# Mutating an antibody Fv against an ACT domain protein

The target is an ACT domain-containing protein from Spirosomataceae, and the sequence used may be just one domain of it.

Target: MYEQPQPDLPTLPSWQTVFQITGFDRLNFVGDVTNAIPQDEHCRILNLSFEADGVRAFGHLTVQTNDQQHFLLITRRLQSVKGLVSITQIN

Starting antibody Fv: VH: QVQLQQSGAELVRPGTSVKVSCKASGYSSTSSPIQWIKQRPGQGLEWIGVIDMDSGVTDYNANFKGKATLTADKSSSIVYMQLSSLTSDDSAVYFCARGIMTPNTAKYYWGQGTTLTVSS VL: DVVMTQTPLSLPVSLGDQASISCSSSQSLLHTNGNNMLHWYLQKPGQSPKLLIYKASTRASGVPDRFSGSGSGTYFTLKISRVEAEDLGVYFCSQQLQLPLTFGGGTKLEIK

Predicted structure:
């Protein structure tokens, strides 16, 4: 059983980003959102929470990045997810 | 010590392709993705694109889509930039760059540059 | 794209003078985390650029304290309190708030 990690991070609030995301409720929308985040030590998903109502999918994605350039790459990839309606950084 | 060592100068004919390499020594998990920057003589700096060596993810300046292709060989710590359909406008010095940019630190390293001359 | 405008294009000085270079952006560079994502580089003749100042005002490692950066939002200034011969070259500002990364046109610091 894989659990989502909650690591102790000594000084991360400036590189921890919470996105509010809305998209169309379609097959693999949330999967495509998670696939936009590279799975390496430079970028981590800290939290993912999505709901769907049959028309829209909406929720929050929290990511940790090591630097601004990885953050910019992730943001560009998230903006390109098919079915995306809006994405807003809320922190 | 972090170093970016680029391949040597290239003299090529129009309409051909060229592949420039950038070897990243001292790479660590805190290193940023590798950027590529163009500088024509007497002109400013132009961002070409970026590649994350670990994931292979890329992004390009729209002006260089179709012109530049970035790839990486993670096992050798080398990134490549291929420029296609070369014209005289492609004659420039090309830099690779990377850094460590956290909230409290920033170090940014540029390769020595690769001069490309496209001559008929 | 964020347009970066840098002035002056050329800045002739005598050694020991104070120098001031300005950079403006077509939109705010203030990130929601409170950082201004503006950086300054120096490119000496025949060399690659080197980072001087990041996040508008923080000196990079090994950069002398005669270099200082200030500003926020859309307007930024780099100052050199006492110009030395090793400071000559072309200075660039750059923004790292969004892709594509963009640069100012450069300021050549030279001896009059």
């Amino acid at each position: 059983m894989y659990e989502q990690p909650q690591p102790d991070l000594p000084t991360l609030p400036s590189w921890q980003t919470v996105f509010q995301i809305t998209g169309f409720d379609r097959l693999n929308f949330v999967g495509d959102v998670t696939n936009a985040i590279p799975q390496d030590e430079h970028c981590r998903i800290l939290n993912l929470s999505f709901e769907a109502d049959g028309v829209r999918a909406f929720g929050h994605l929290t990511v940790q990045t090591n630097d601004q350039q990885h953050f910019l790459l992730i943001t560009r990839r998230l903006q390109s997810v098919k079915g995306l309606v809006s994405i807003t950084q809320i922190n | 010590q972090v170093q970016l060592q680029q391949s040597g100068a290239e003299l090529v004919r129009p309409g051909t392709s060229v592949k420039v390499s950038c070897k990243a020594s001292g790479y660590s998990s805190t290193s940023s993705p590798i950027q590529w920057i163009k500088q024509r003589p007497g002109q400013g700096l132009e961002w070409i694109g970026v590649i994350d060596m670990d994931s292979g993810v890329t992004d390009y300046n729209a002006n260089f889509k179709g012109k530049a292709t970035l790839t990486a060989d993670k096992s050798s710590s080398i990134v490549y930039m291929q420029l296609s359909s070369l014209t005289s406008d492609d004659s420039a010095v090309y830099f690779c760059a990377r850094g460590i940019m956290t909230p409290n630190t920033a170090k940014y390293y540029w390769g020595q540059g690769t001069t490309l001359t496209v001559s008929s | 794209d964020v347009v970066m405008t840098q002035t002056p294009l050329s800045l002739p000085v005598s050694l020991g003078d104070q120098a001031s270079i300005s950079c403006s952006s077509s939109q705010s560079l203030l990130h929601t985390n409170g950082n201004n994502m503006l950086h300054w580089y120096l490119q000496k003749p025949g060399q690659s650029p080197k980072l001087l100042i990041y996040k508008a005002s923080t000196r990079a490692s090994g950069v002398p304290d005669r270099f200082s950066g200030s500003g926020s939002g859309t307007y930024f200034t780099l100052k050199i309190s006492r110009v030395e011969a090793e400071d000559l070259g072309v200075y660039f500002c750059s923004q790292q708030l969004q892709l594509p990364l963009t640069f100012g046109g450069g300021t050549k610091l030279e001896i009059k």

The site centres on a helix containing target Gln68 through Arg77. Around it lie target loop residues such as Pro13, Asp40 and Asp67, and the strand residues Trp15 and Gln89.

Every structure and outcome here is a computed prediction, with no measurement behind it. Binder residues are marked VH or VL, and all others belong to the target. Numbering runs sequentially along each chain and follows no antibody scheme. Each step mutates the running best, and only improvements are carried forward.

## CDR-H1, CDR-H2 and the VL loops

Problem: The starting design has no reliable pose, so its contacts are unknown. Is VH Asp59 to Ala, in CDR-H2, tolerated without loss of affinity?

Solution: No, predicted affinity is lost. Alanine removes a negative charge, but the pose stays uncertain and offers no explanation.

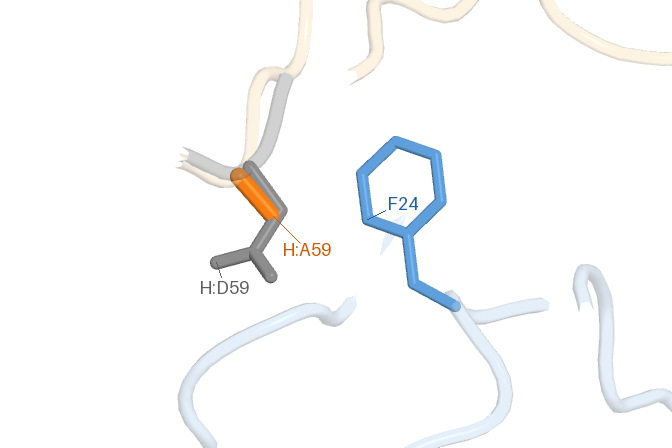
VH Asp59 to Ala near target Phe24, with the old side chain in gray overlaid on the new pose, the new one in orange and target residues in blue. Each close-up shows one of several predicted models, with close polar atoms joined by dashes; the description keeps to bonds found in a majority of the models.

Problem: Neither VH Ser29 in CDR-H1 nor VL Pro100 in CDR-L3 has a known partner. Does VH Ser29 to Asn with VL Pro100 to Thr enhance affinity over the running best?

Solution: No, computed affinity is diminished. The binder is still not placed reliably. Losing proline may loosen CDR-L3, but either mutation could be responsible.

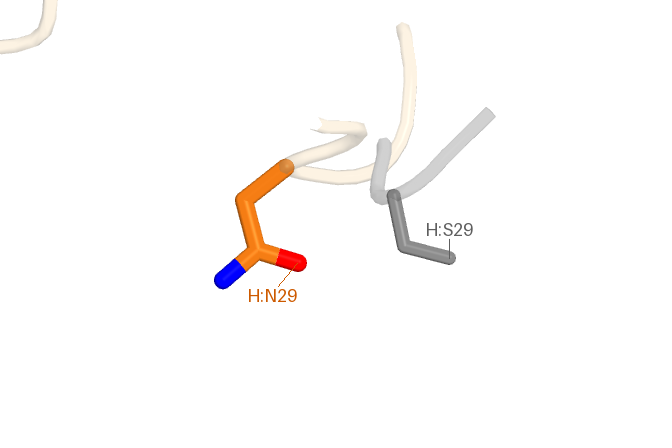
VH Ser29 to Asn, with no target residue near enough to draw.

Problem: VH Ser32 also lies in CDR-H1, with undefined contacts. Does VH Ser32 to Asn hurt binding?

Solution: Yes, it hurts predicted binding. No dependable pose emerges to show why the larger amide fares worse than the hydroxyl.

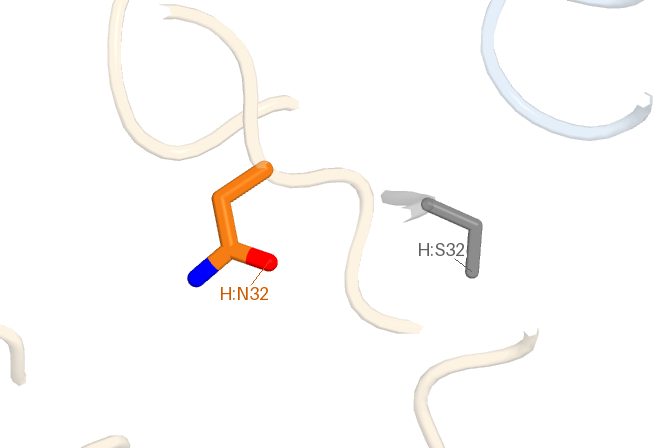
VH Ser32 to Asn, with no target residue in drawing range.

Problem: VL Leu99 in CDR-L3, like VH Ser29, has no assignable contacts. Is binding preserved, improved or reduced following VH Ser29 to Gln and VL Leu99 to Phe?

Solution: Reduced, in the prediction. Both side chains grow, but the placement is too doubtful to suggest a cause.

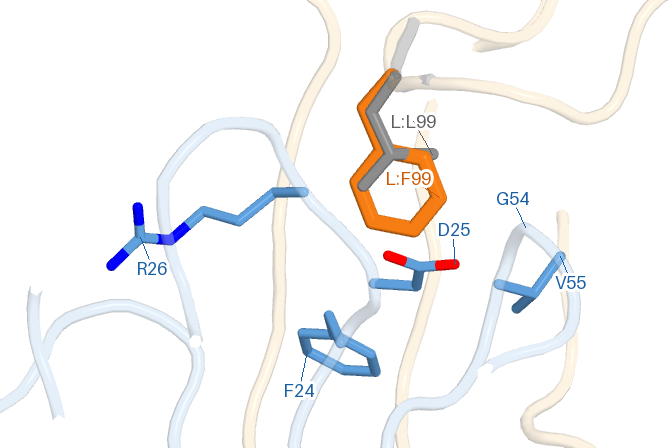
VL Leu99 to Phe, overlaid on the new pose near target Phe24, Arg26 and Val55.

Problem: The partners of CDR-H1 remain unknown. Are VH Ser29 to Leu and VH Pro33 to Ala, both in that loop, tolerated together?

Solution: No, modelled affinity falls, and the pose is unresolved. Each replacement of VH Ser29 comes with a second mutation, so its own effect is unclear.

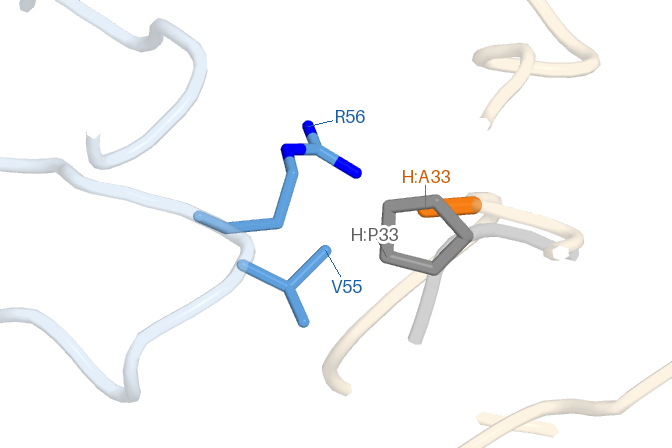
VH Pro33 to Ala, overlaid on the new pose near target Val55 and Arg56.

Problem: VH Asp59 and the CDR-L3 residue VL Gln96 have no established contacts. Does VH Asp59 to Tyr with VL Gln96 to Thr enhance affinity?

Solution: No, expected affinity is diminished, with no trustworthy contacts to explain it. The starting design remains the running best.

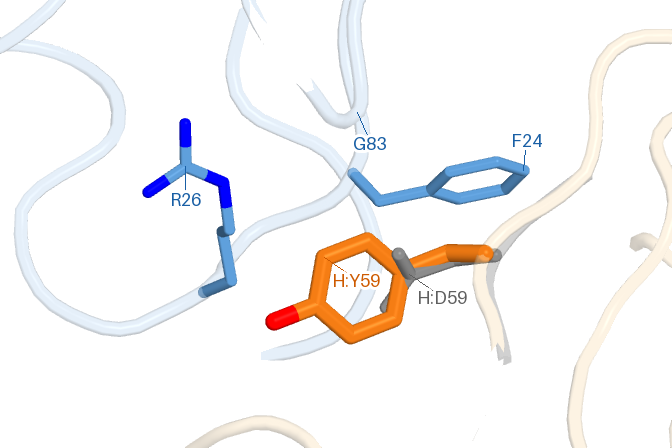
VH Asp59 to Tyr, overlaid on the new pose near target Phe24, Arg26 and Gly83.

Problem: VL His31 sits in CDR-L1, its partners likewise unknown. Does VL His31 to Asp hurt binding?

Solution: No, it helps predicted binding and is kept. The binder now takes a defined pose, although VL Asp31 makes no lasting contact with the target. The negative charge might act indirectly, through loop shape or electrostatics, but the contacts do not explain the gain.

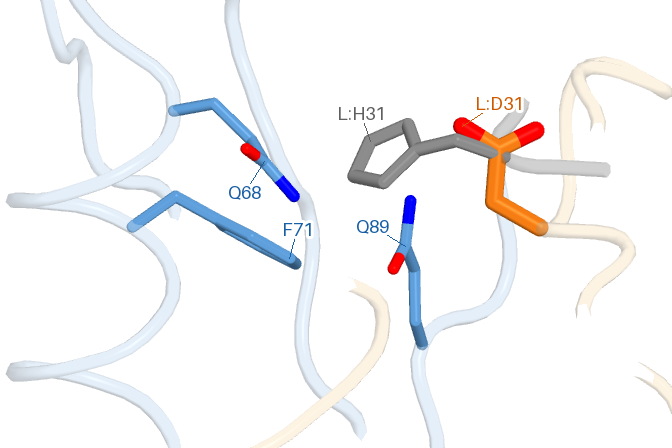
VL His31 to Asp, with target Gln68, Phe71 and Gln89.

## The target helix and the Asp40 loop

Problem: In CDR-H2, VH Asp54 lies against the like-charged target Asp40, while VH Asp59 forms a salt bridge with Arg76. Is binding preserved, improved or reduced following VH Asp54 to Glu and VH Asp59 to Thr?

Solution: Predicted binding is reduced, and the pose becomes uncertain again. Threonine cannot form the salt bridge, and glutamate retains the charge that may repel Asp40. Either could contribute.

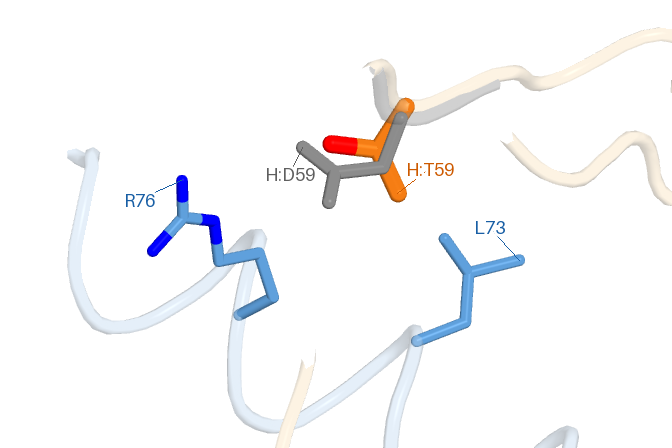
VH Asp59 to Thr, overlaid on the earlier pose beside target Leu73 and Arg76.

Problem: VH Pro33 rests against Gln69 and His70 of the target helix. Is VH Pro33 to Arg tolerated without loss of affinity?

Solution: No, predicted affinity drops sharply. No reliable pose remains, probably because a long, charged side chain does not fit so close to the helix.

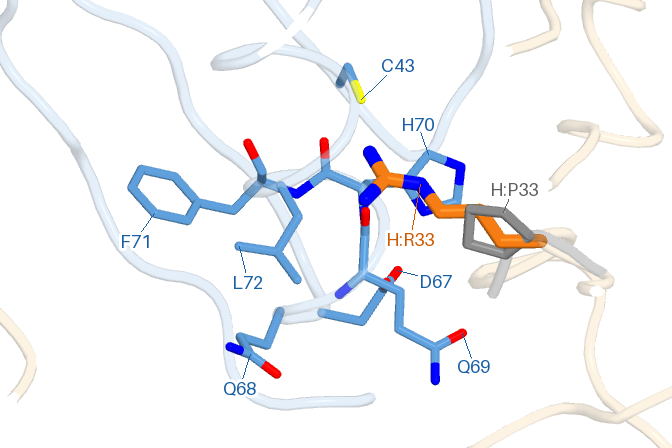
VH Pro33 to Arg, overlaid on the earlier pose near target Asp67, Gln69 and His70.

Problem: VH Ile100 in CDR-H3 touches target Leu12, and VL Met37 in CDR-L1 touches Gln68. Does VH Ile100 to Val with VL Met37 to Tyr enhance affinity over the running best?

Solution: No, computed affinity is comparable, and neither is kept. VL Tyr37 still meets Gln68, but the shorter VH Val100 has no stable partner. The hydrogen bond from VH Asp52 to His70 disappears, as does the contact of VL Thr32 with Gln89. These losses may be minor, or the tyrosine may offset them.

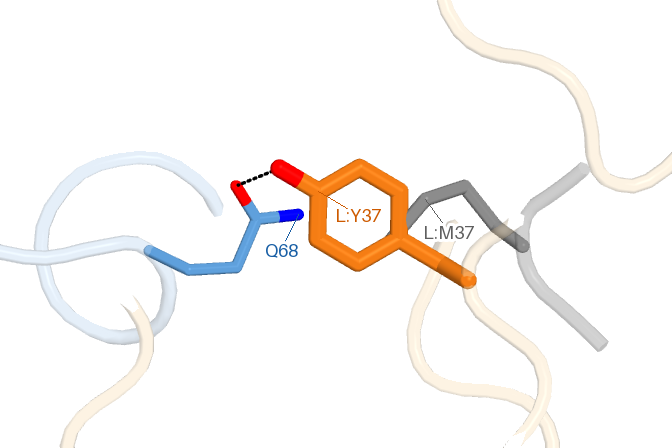
VL Met37 to Tyr beside target Gln68.

Problem: VH Asp52 in CDR-H2 hydrogen-bonds to target His70 and sits near Asp40, while VL Leu101 in CDR-L3 grazes Leu72. Do VH Asp52 to Glu and VL Leu101 to His hurt binding?

Solution: Yes, they hurt modelled binding. The binder docks differently, with VH Glu52 against Val85 and VL His101 hydrogen-bonded to the Gly54 backbone. The longer acid or the more polar histidine may suit the helix face poorly.

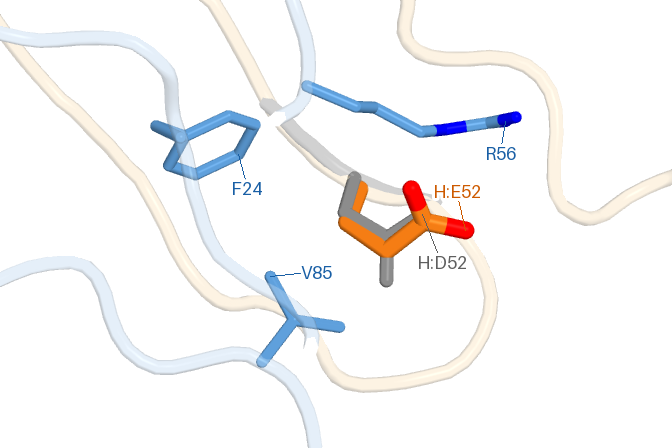
VH Asp52 to Glu, overlaid on the new pose near target Phe24, Arg56 and Val85.

Problem: VH Pro33 still sits against target Gln69 and His70. Is binding preserved, improved or reduced following VH Pro33 to Tyr?

Solution: Greatly reduced, by prediction, and the binder loses its defined placement. Since neutral tyrosine fares like arginine, bulk is a likelier cause than charge alone.

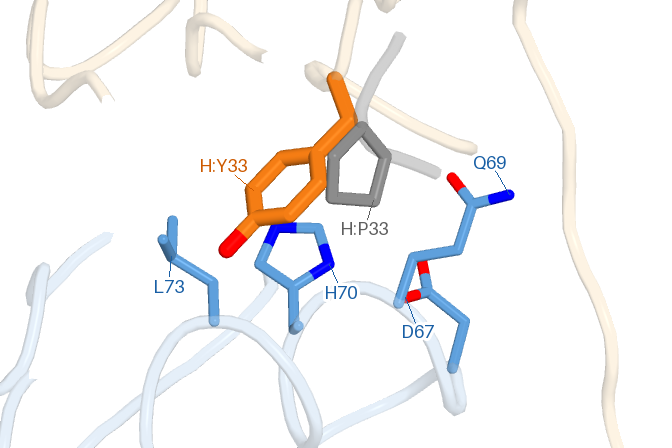
VH Pro33 to Tyr, with target Asp67, Gln69, His70 and Leu73.

Problem: While VH Pro33 meets target Gln69 and His70, VH Val57 in CDR-H2 leans on Leu73 and Arg77. Are VH Pro33 to Leu and VH Val57 to Tyr tolerated?

Solution: Yes, and predicted affinity even improves, so both are kept. The pose shifts. VH Leu33 retains the contacts of proline, plausibly because it is smaller than arginine or tyrosine. VH Tyr57 lies against Pro38 and Arg77 and hydrogen-bonds to the Asn35 backbone. Its longer reach may help, but neither mutation can be credited alone.

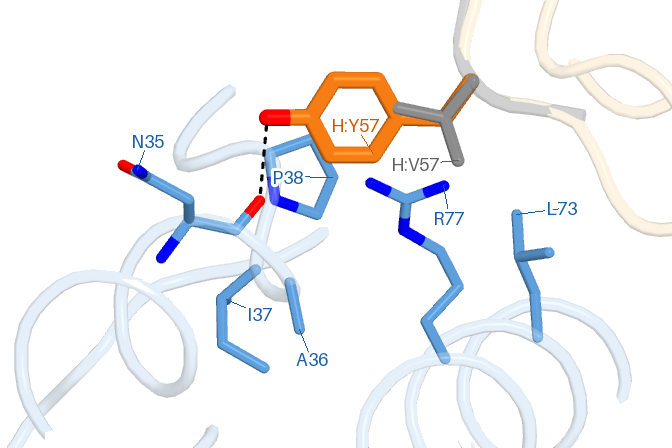
VH Val57 to Tyr, with target Asn35, Pro38, Leu73 and Arg77.

## The target's terminal segments and helix face

Problem: VL Thr32 in CDR-L1 touches target Gln89 and hydrogen-bonds to it. Does the VL Thr32 to Phe variant show enhanced affinity over the running best?

Solution: Yes, computed affinity is enhanced, and the mutation is kept. The ring spreads across Gln89 and Asn91. Covering more surface apparently outweighs the lost hydrogen bond, even against polar residues.

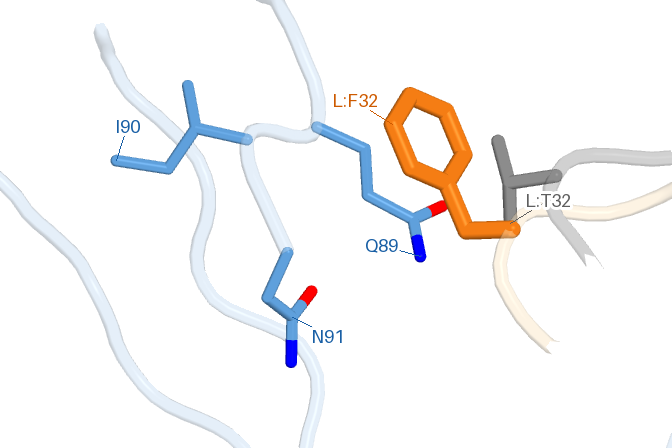
VL Thr32 to Phe beside target Gln89, Ile90 and Asn91.

Problem: VH Ser31 in CDR-H1 brushes target His42, Asp67 and His70, and VL Phe32 covers Gln89 and Asn91. Do VH Ser31 to Glu and VL Phe32 to Ser hurt binding?

Solution: Yes, predicted binding suffers badly. VH Glu31 finds no steady partner, and VL Ser32 only skims Gln89. In CDR-H3, VH Ile100 leaves Asp67, and VH Met101 loses its backbone hydrogen bonds to Asp67 and Gln68. VH Ser32 gains a hydrogen bond to His42, while VH Asp54 nears the like-charged Glu41. Removing the ring and adding an acid near Asp67 may both contribute.

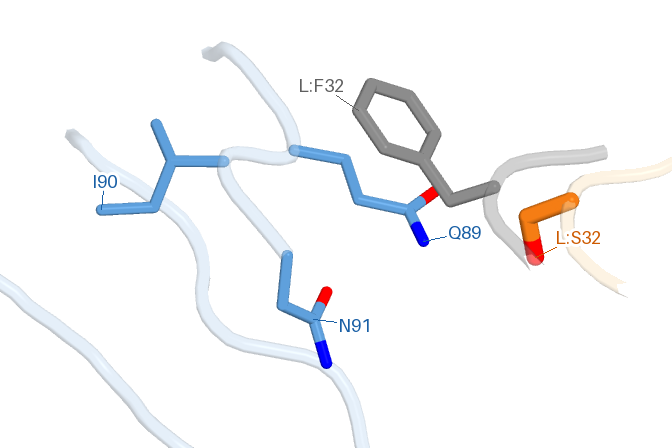
VL Phe32 to Ser beside target Gln89, Ile90 and Asn91.

Problem: VH Pro103 in CDR-H3 nestles against target Pro13 and Trp15, while VL Leu101 just reaches Leu72. Is binding preserved, improved or reduced following VH Pro103 to Ser and VL Leu101 to Phe?

Solution: Expected binding is reduced. VL Phe101 meets Leu72 more fully and VH Ile100 picks up Leu12, but VH Ser103 keeps only a faint contact with Pro13. VH Asn104 leaves Pro13, and VL Gln96 loses its packing and backbone hydrogen bond with Gln68. Proline rings pack well against tryptophan, so that loss is a plausible cost, though the phenylalanine could also disturb CDR-L3.

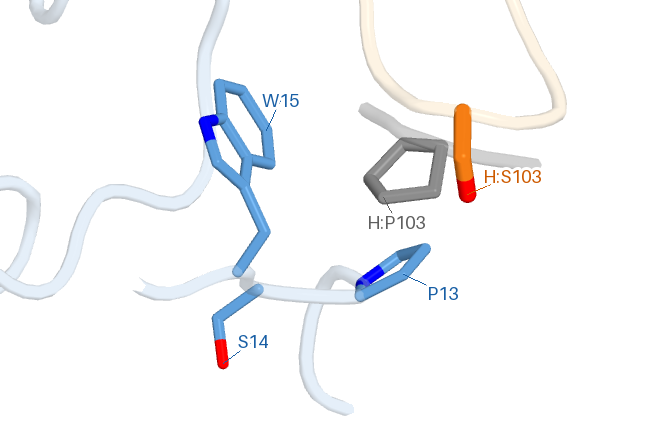
VH Pro103 to Ser, with target Pro13, Ser14 and Trp15.

Problem: VH Asn104 in CDR-H3 touches target Pro13. VL Gln96 contacts Gln68 and Gln69, with its backbone hydrogen-bonded to Gln68. Are VH Asn104 to Asp and VL Gln96 to Asn tolerated?

Solution: Yes, and modelled affinity even improves, so both are kept. VH Asp104 stays on Pro13, and VL Asn96 keeps the backbone bond but gives up the packing. VH Leu33, VH Val50 and VH Tyr57 all gain contact with Leu73. The pair may let VH settle closer to the helix, though their separate roles are unknown.

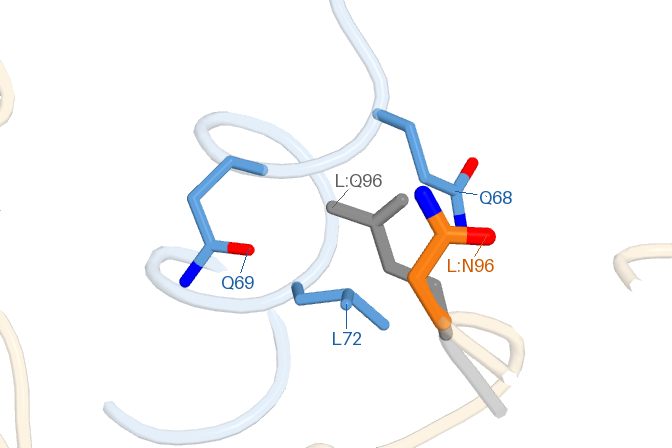
VL Gln96 to Asn, with target Gln68, Gln69 and Leu72.

Problem: VH Val50 in CDR-H2 rests on target Leu73. Does the VH Val50 to Phe variant show enhanced affinity?

Solution: No, predicted affinity is comparable, and valine stays. VH Phe50 still meets Leu73. Hydrogen bonds form from VH Ser31 to Asp67 and from VH Ser32 to His70, and VH Tyr57 regains Pro38. However, VH Leu33 leaves Leu73 and VH Gln35 loses its hydrogen bond to Gln69, so gains and losses seem to cancel.

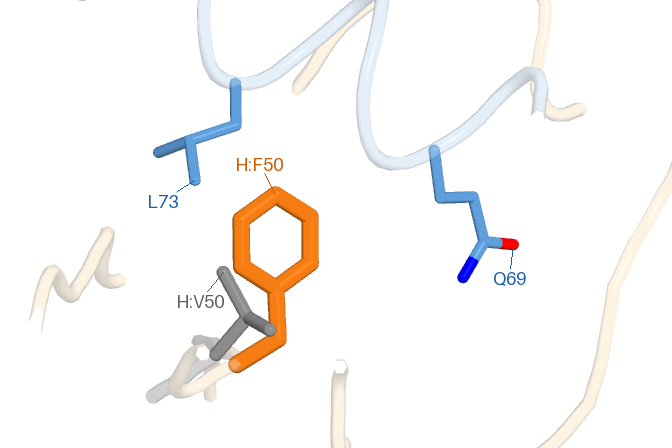
VH Val50 to Phe beside target Gln69 and Leu73.

## The whole interface

The best design carries VH Pro33 to Leu, VH Val57 to Tyr, VH Asn104 to Asp, VL His31 to Asp, VL Thr32 to Phe and VL Gln96 to Asn. It is predicted to bind far better than the start, with a confidently modelled interface.

Final design: VH: QVQLQQSGAELVRPGTSVKVSCKASGYSSTSSLIQWIKQRPGQGLEWIGVIDMDSGYTDYNANFKGKATLTADKSSSIVYMQLSSLTSDDSAVYFCARGIMTPDTAKYYWGQGTTLTVSS VL: DVVMTQTPLSLPVSLGDQASISCSSSQSLLDFNGNNMLHWYLQKPGQSPKLLIYKASTRASGVPDRFSGSGSGTYFTLKISRVEAEDLGVYFCSQNLQLPLTFGGGTKLEIK

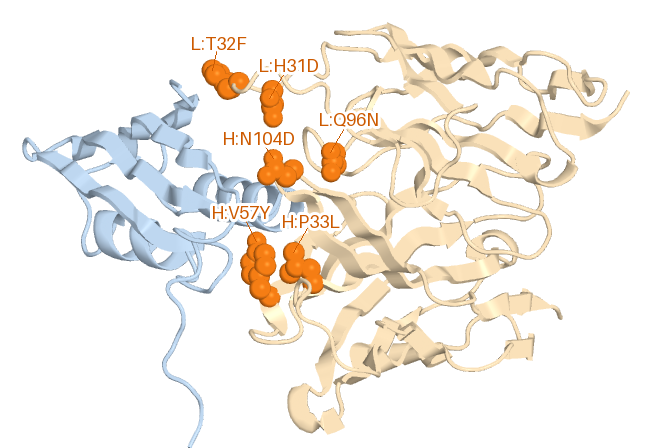
The final complex, with the target in pale blue, the binder in pale orange and side chains that differ from the start as orange spheres.

On the target helix, the predictions favor nonpolar packing around Leu73 from VH Leu33, VH Val50 and VH Tyr57, with VL Leu99 against Leu72 and an acid, VH Asp59, paired with Arg76. The start of the helix takes hydrogen bonds: VH Gln35 to Gln69, the VH Met101 backbone to Asp67 and Gln68, and the VL Asn96 backbone to Gln68.

On the flanks, they favor an aromatic VL Phe32 over Gln89 and Asn91, a compact VH Pro103 against Pro13 and Trp15 with VH Asp104 beside it, and an acidic VL Asp31 despite its lack of a steady contact. Only the gains from VL Asp31 and VL Phe32 are shown by single mutations.

Above all, the predictions argue against arginine or tyrosine at VH position 33. They also disfavor removing the VH Asp59 charge and, on the weaker evidence of paired mutations, replacing VL Phe32 or VH Pro103 with serine. Extra bulk at VH position 50 brings no predicted gain.